The target was an HTH luxR-type domain-containing protein from Gammaproteobacteria.

Target sequence: MSERELQVMMMITRGTNVQLIAESLHLSAKTVNSYRYRIFIKLKVKNDVELTLLAIRYGIVDSEAVTV

Starting antibody Fv, numbered sequentially along each chain (H: marks heavy, L: marks light, and target residues have no prefix): VH: QVQLQQPGAELVKPGASVKVSCKASGYDVDVAYFYWVKQRPGQGLEWIGRILPYDGSTNYNQKFKGKATLTVDKSSSTAYMQLSSLTSEDSAVYYCAIELILEDDGMRYWGQGTSVTVSS VL: DIVMTQSQKFMSTSVGDRVSVTCKASQNVNNDLAWYQQKPGQSPKALIYSATNRASGVPDRFTGSGSGTDFTLTISNVQSEDLAEYFCQQSYSDPETFGAGTKLELK

All structures and binding outcomes here were predicted by computation, and none came from an experiment.

The first variant changed H:Ile101 to Trp in CDR-H3. The isoleucine lay against Ser34 and Tyr37 on a target helix, and its backbone hydrogen-bonded to Arg38. Predicted binding was reduced. The variant could not be placed reliably on the target, so its contacts were unknown, but the double ring of tryptophan may have been too bulky for this spot.

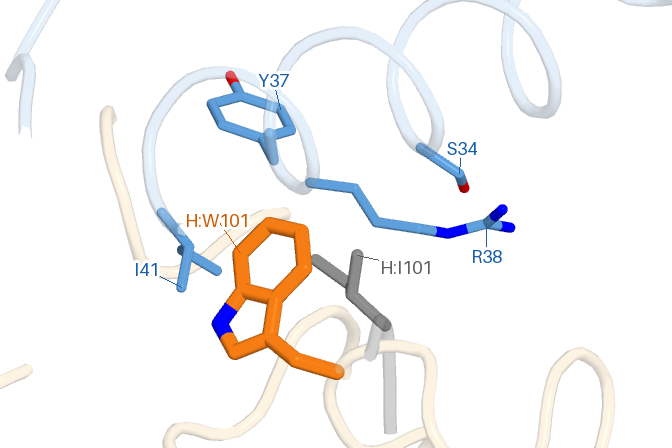
H:Ile101 to Trp, laid onto the earlier pose near Ser34, Tyr37, Arg38 and Ile41, with the old side chain in gray, the new one in orange and target residues in blue. Only one of the repeated predictions is pictured each time, with dashes for its possible hydrogen bonds; only those that persist from model to model count as bonds in the text.

In CDR-L3, the edit L:Tyr92 to His replaced a ring that only grazed the target loop residues Leu27 and Ser28. This left predicted binding unchanged. Histidine rested against Ser28, and H:Ile101 gained side-chain contact with Arg38. The smaller ring apparently served about as well as tyrosine.

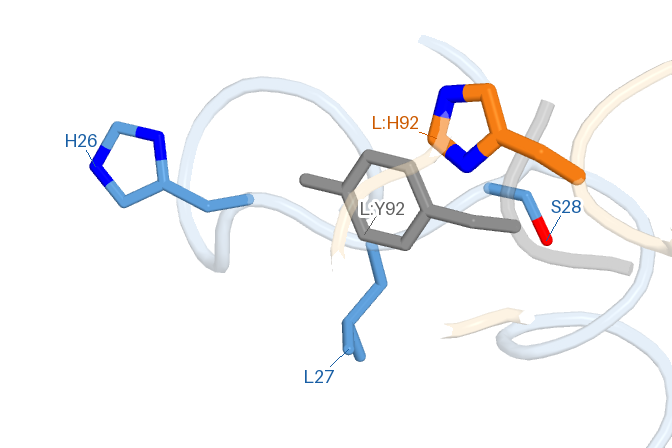
L:Tyr92 to His, with target His26, Leu27 and Ser28.

H:Glu103 to Asp shortened an acidic CDR-H3 side chain that had no lasting contact with the target. Predicted binding was essentially unchanged. The aspartate brushed Arg38, H:Ile101 shifted its packing from Ser34 to Arg38, H:Leu102 left Arg38, and H:Arg108 came near the similarly charged Lys30. Keeping the charge at a peripheral position seemed to rearrange the loop's contacts without net benefit.

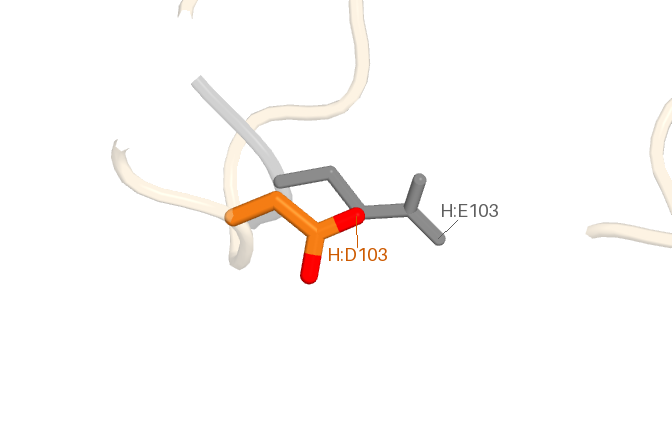
H:Glu103 to Asp, with no target residue near enough to be drawn.

Next door, H:Leu102 to Ile moved the branch point of a side chain that leaned on Arg38. Predicted binding stayed level. Isoleucine met Ile41 instead, while H:Ile101 again traded Ser34 for Arg38 and H:Arg108 approached Lys30. One nonpolar contact had probably substituted for another of similar worth.

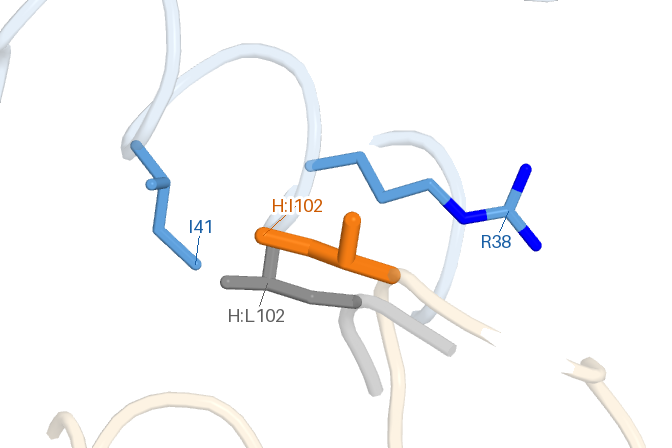
H:Leu102 to Ile, with target Arg38 and Ile41.

The CDR-L1 edit L:Asn30 to Asp put a negative charge where an amide had lightly touched His26. The variant had reduced predicted binding, and no dependable pose emerged. Aspartate lacks asparagine's side-chain hydrogen-bond donor, which may have mattered beside the backbone of this target loop.

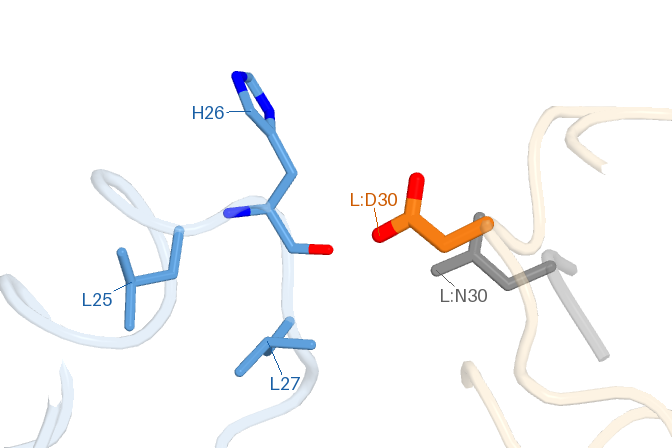
L:Asn30 to Asp, with target Leu25, His26 and Leu27.

H:Tyr54 to Phe removed the hydroxyl from a CDR-H2 ring that sat against Tyr37 and Phe40. Predicted binding improved, and this variant became the best design so far. Phenylalanine kept both contacts and also reached Ile41 and Lys46. A plain ring probably settled more easily into this largely hydrophobic patch, since burying a hydroxyl without a partner is costly.

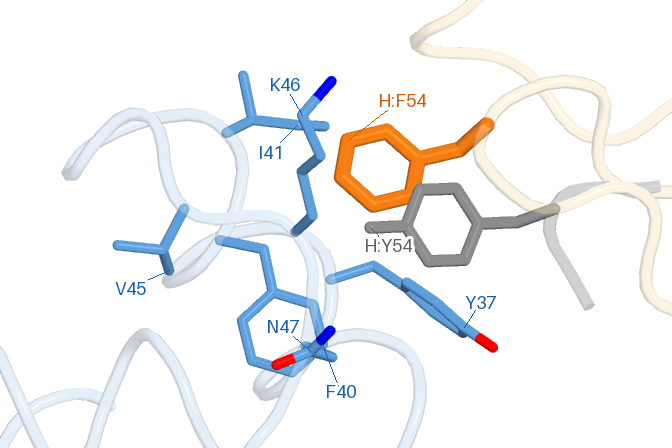
H:Tyr54 to Phe, with target Tyr37, Phe40, Ile41, Val45, Lys46 and Asn47.

With H:Phe54 carried forward, the next edit was H:Asp55 to Leu, also in CDR-H2. The aspartate both touched Tyr37 and formed a hydrogen bond with it. Predicted binding was sharply reduced, and the model found no convincing arrangement of the complex. Leucine is close to aspartate in shape but cannot accept a side-chain hydrogen bond, so the polar link to Tyr37 was likely important. The acid may also have helped shape its own loop.

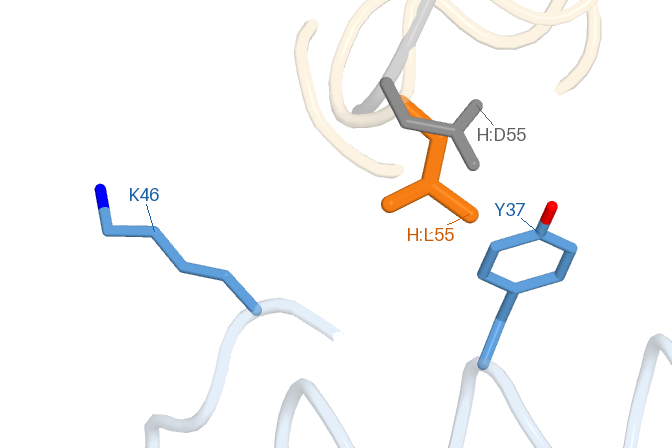
H:Asp55 to Leu, laid onto the earlier pose near target Tyr37 and Lys46.

H:Arg50 to Glu reversed the charge of a CDR-H2 residue that by then made only glancing contact with Lys30. The result was reduced predicted binding. Glutamate did form a salt bridge with Lys30, but that lysine lost its salt bridge to H:Glu99 and its hydrogen bond to H:Tyr35. H:Leu102 also moved from Arg38 to Ile41 and Lys42, and H:Ile101 picked up Ile41. The new acid seemed to compete for a lysine that already had good partners, displacing interactions instead of adding to them.

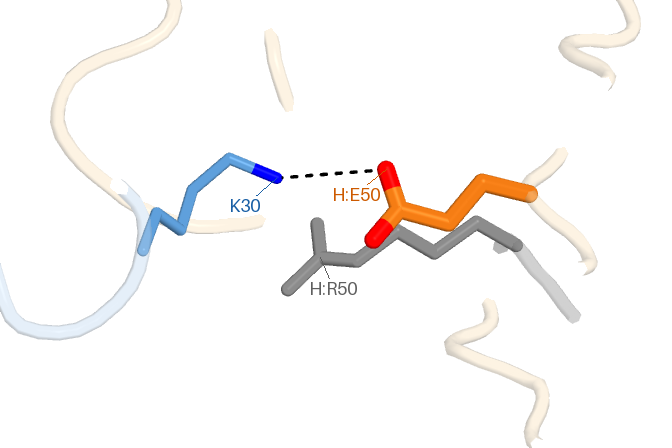
H:Arg50 to Glu, with target Lys30.

Back in CDR-L3, L:Tyr92 to Phe took the hydroxyl off a ring that now rested on Ser28. Against the best design so far, predicted binding was unchanged. Phenylalanine held the same contact, suggesting that the hydroxyl contributed little.

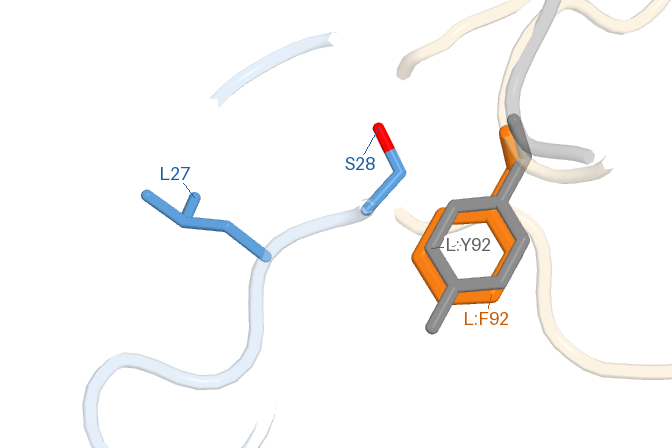
L:Tyr92 to Phe, with target Leu27 and Ser28.

L:Tyr92 to Ser removed that ring from Ser28 altogether, leaving a small polar side chain. This reduced predicted binding. Serine scarcely reached Ser28, and L:Asn30 lost a hydrogen bond to the backbone of His26, although H:Leu102 gained contact with Ile41. Since histidine and phenylalanine had both been tolerated, a ring here probably helped seat the light chain against the target loop.

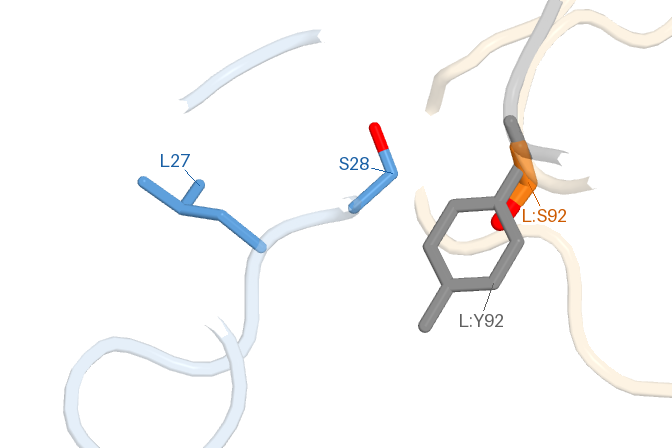
L:Tyr92 to Ser, with target Leu27 and Ser28.

In CDR-H2, H:Leu52 to Thr put a smaller, more polar residue in place of a leucine that pressed against Tyr37. Predicted binding was improved, making this the best design so far. Threonine still touched Tyr37, and the new contacts appeared elsewhere: H:Tyr33 met Tyr37 and hydrogen-bonded to the backbone of Ser34, while H:Leu102 reached Ile41. Trimming the side chain may have let H:Tyr33 come closer to the helix.

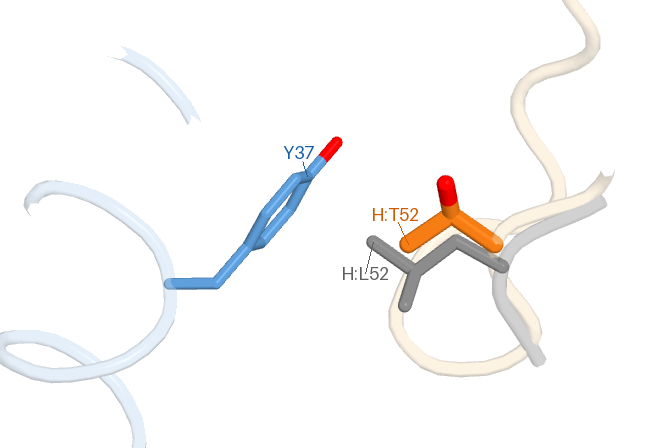
H:Leu52 to Thr, with target Tyr37.

On the design carrying H:Thr52 and H:Phe54, H:Ser57 to Leu replaced a CDR-H2 hydroxyl that hydrogen-bonded to Tyr37. No clear change in predicted binding followed. Leucine gave up the bond and only skimmed Tyr37. This hydrogen bond thus appeared dispensable, perhaps because H:Asp55 already gave the tyrosine a polar partner.

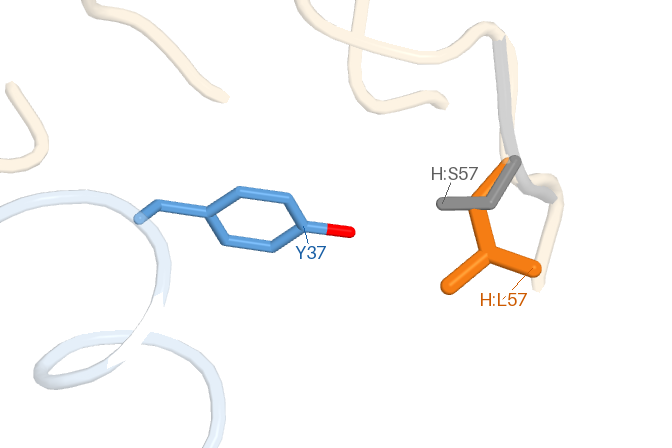
H:Ser57 to Leu, with target Tyr37.

H:Tyr33 to Asn shortened a CDR-H1 residue that lay against Lys30 and Tyr37 and hydrogen-bonded to Ser34, including its backbone. Predicted binding was reduced. Asparagine made no persistent contact with the target, and the backbone hydrogen bond from H:Ile101 to Arg38 disappeared too. Although an amide can form hydrogen bonds, it probably lacked both the reach and the flat surface that tyrosine offered the helix.

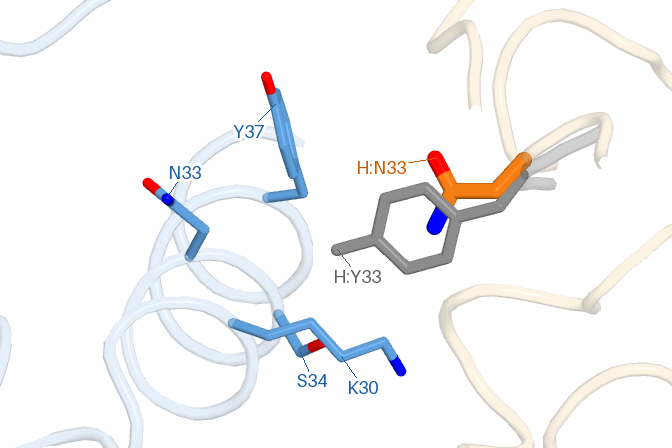
H:Tyr33 to Asn, with target Lys30, Asn33, Ser34 and Tyr37.

The edit H:Ile101 to Phe introduced a single aromatic ring in CDR-H3, where isoleucine touched Tyr37 and bonded to Arg38 through its backbone. It improved predicted binding and gave a new best design so far. Phenylalanine preserved both interactions and extended to Ile41, which H:Leu102 no longer touched. H:Asp105 formed salt bridges with Lys30 and Arg38, while H:Asp104 lost its bridge to Arg38 and H:Arg108 came close to the positive charge of Lys30. The ring likely filled the space by Tyr37 and Ile41 without the bulk of tryptophan, which had been tried on the starting design. The rearranged salt bridges may also have contributed.

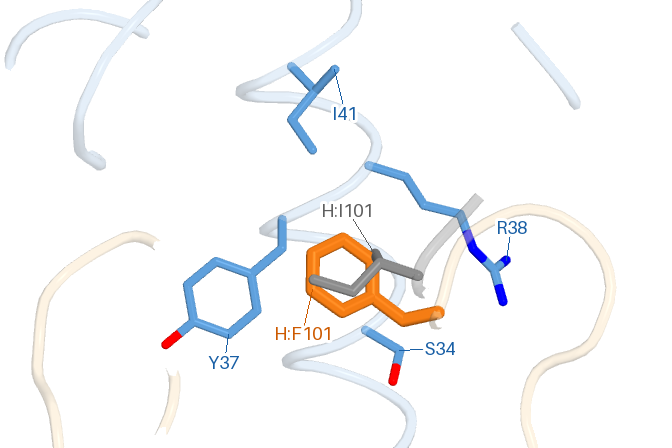
H:Ile101 to Phe, with target Ser34, Tyr37, Arg38 and Ile41.

With H:Phe101 retained as well, L:Asp32 to Thr neutralized a CDR-L1 residue in faint contact with Ser28 and Thr31. Predicted binding came out reduced. Threonine touched the same residues just as lightly, but H:Asp105 lost its salt bridge to Arg38. New contacts from H:Tyr33 to the Lys30 backbone and from H:Phe101 to Ser34 did not compensate. The aspartate may have acted indirectly, by supporting CDR-H3 or complementing the positively charged target surface.

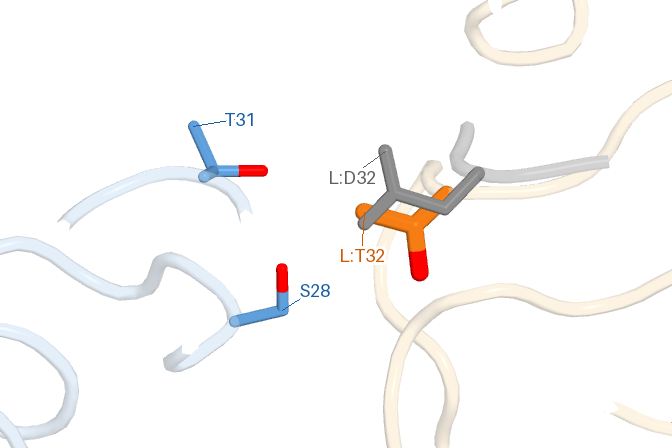
L:Asp32 to Thr, with target Ser28 and Thr31.

L:Asp32 to Arg placed a long, positive side chain at the same spot beside Ser28 and Thr31. Here too, predicted binding was reduced. Arginine merely grazed Thr31, and H:Asp105 lost its bridges to both Lys30 and Arg38. Lys30 moved away from H:Arg108 and paired with L:Glu96 and H:Tyr35, and the backbone of L:Tyr92 bonded to Ser28. Both replacements of L:Asp32 had disturbed H:Asp105, consistent with an indirect role for the acid.

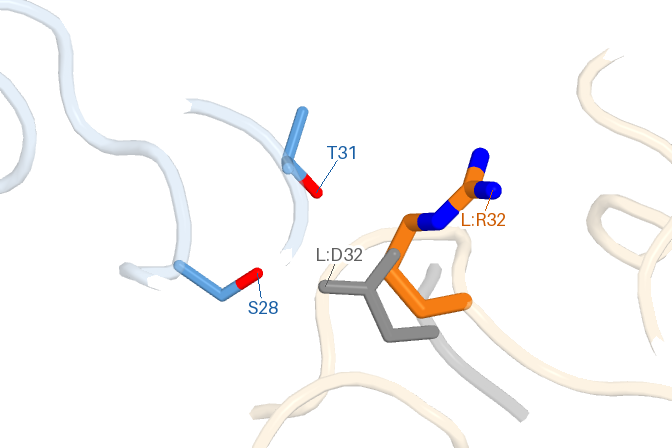
L:Asp32 to Arg, with target Ser28 and Thr31.

H:Phe101 to Val shrank the CDR-H3 side chain that spanned Tyr37 and Ile41 and whose backbone bonded to Arg38. Relative to the best design so far, predicted binding was reduced. Valine kept only the backbone bond. H:Asp104 returned to Arg38, H:Asp105 lost its salt bridges, and H:Arg108 drew away from Lys30. The position seemed to have a preferred size, with valine too short, isoleucine workable, phenylalanine a closer fit and tryptophan too large.

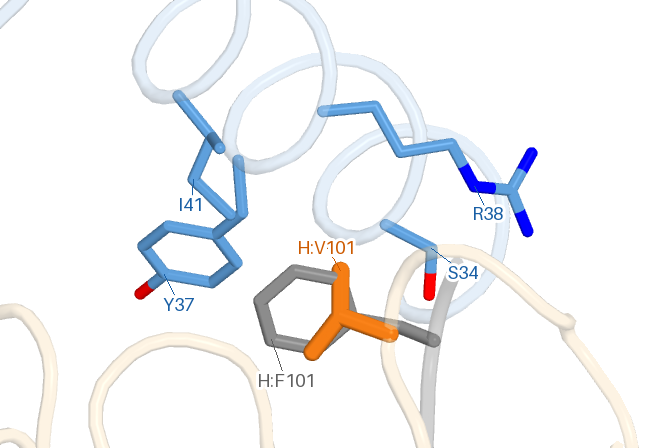
H:Phe101 to Val, with target Ser34, Tyr37, Arg38 and Ile41.

L:Tyr92 to Trp enlarged the CDR-L3 ring that lay on Ser28. Predicted binding remained about the same. Tryptophan spread over His26, Leu27 and Ser28, and H:Phe101 gained Ser34, but H:Asp105 lost its salt bridge to Lys30. These shifts may have cancelled out, or extra coverage of this loop may have been worth little once a ring was present.

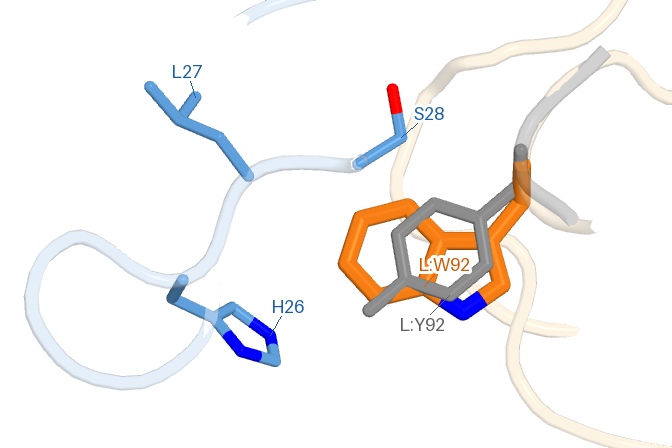
L:Tyr92 to Trp, with target His26, Leu27 and Ser28.

The best design overall combined H:Leu52 to Thr, H:Tyr54 to Phe and H:Ile101 to Phe. Its predicted binding was greatly improved over the start, and its interface was modelled with confidence.

Final sequence: VH: QVQLQQPGAELVKPGASVKVSCKASGYDVDVAYFYWVKQRPGQGLEWIGRITPFDGSTNYNQKFKGKATLTVDKSSSTAYMQLSSLTSEDSAVYYCAIELFLEDDGMRYWGQGTSVTVSS VL: DIVMTQSQKFMSTSVGDRVSVTCKASQNVNNDLAWYQQKPGQSPKALIYSATNRASGVPDRFTGSGSGTDFTLTISNVQSEDLAEYFCQQSYSDPETFGAGTKLELK

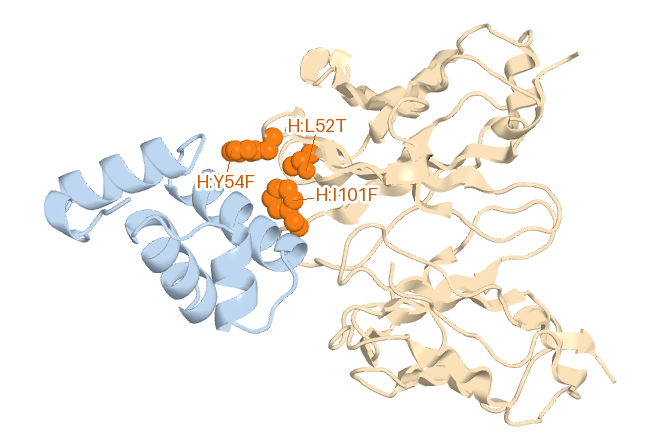
The final complex, with the target in pale blue, the binder in pale orange and side chains that differ from the start as orange spheres.

Taken together, the predictions favored a binder whose heavy chain covered the target helix from Lys30 to Ile41. The patch of Tyr37, Phe40 and Ile41 suited nonpolar rings, with H:Phe54 and H:Phe101 both reaching Tyr37 and Ile41. Beside them, the preferred residues were a compact H:Thr52, a long, hydrogen-bonding H:Tyr33 against Lys30, Ser34 and Tyr37, and H:Asp55 as a polar partner for Tyr37. The basic residues Lys30 and Arg38 were met by acids, H:Glu99 for the lysine and H:Asp105 for both. On the light chain, the predictions favored a ring of any kind tested at L:92, a neutral amide at L:Asn30 near the His26 backbone, and an acid at L:Asp32 despite its slight direct contact.

The predictions argued most strongly against replacing H:Asp55 with a hydrophobic residue. They also disfavored overfilling or underfilling H:101, stripping the rings from H:33 or L:92, adding a charge at L:30, removing the acid at L:32, and placing a competing acid at H:50. The edits tried at H:57, H:102 and H:103 made little difference, so those positions appeared more forgiving.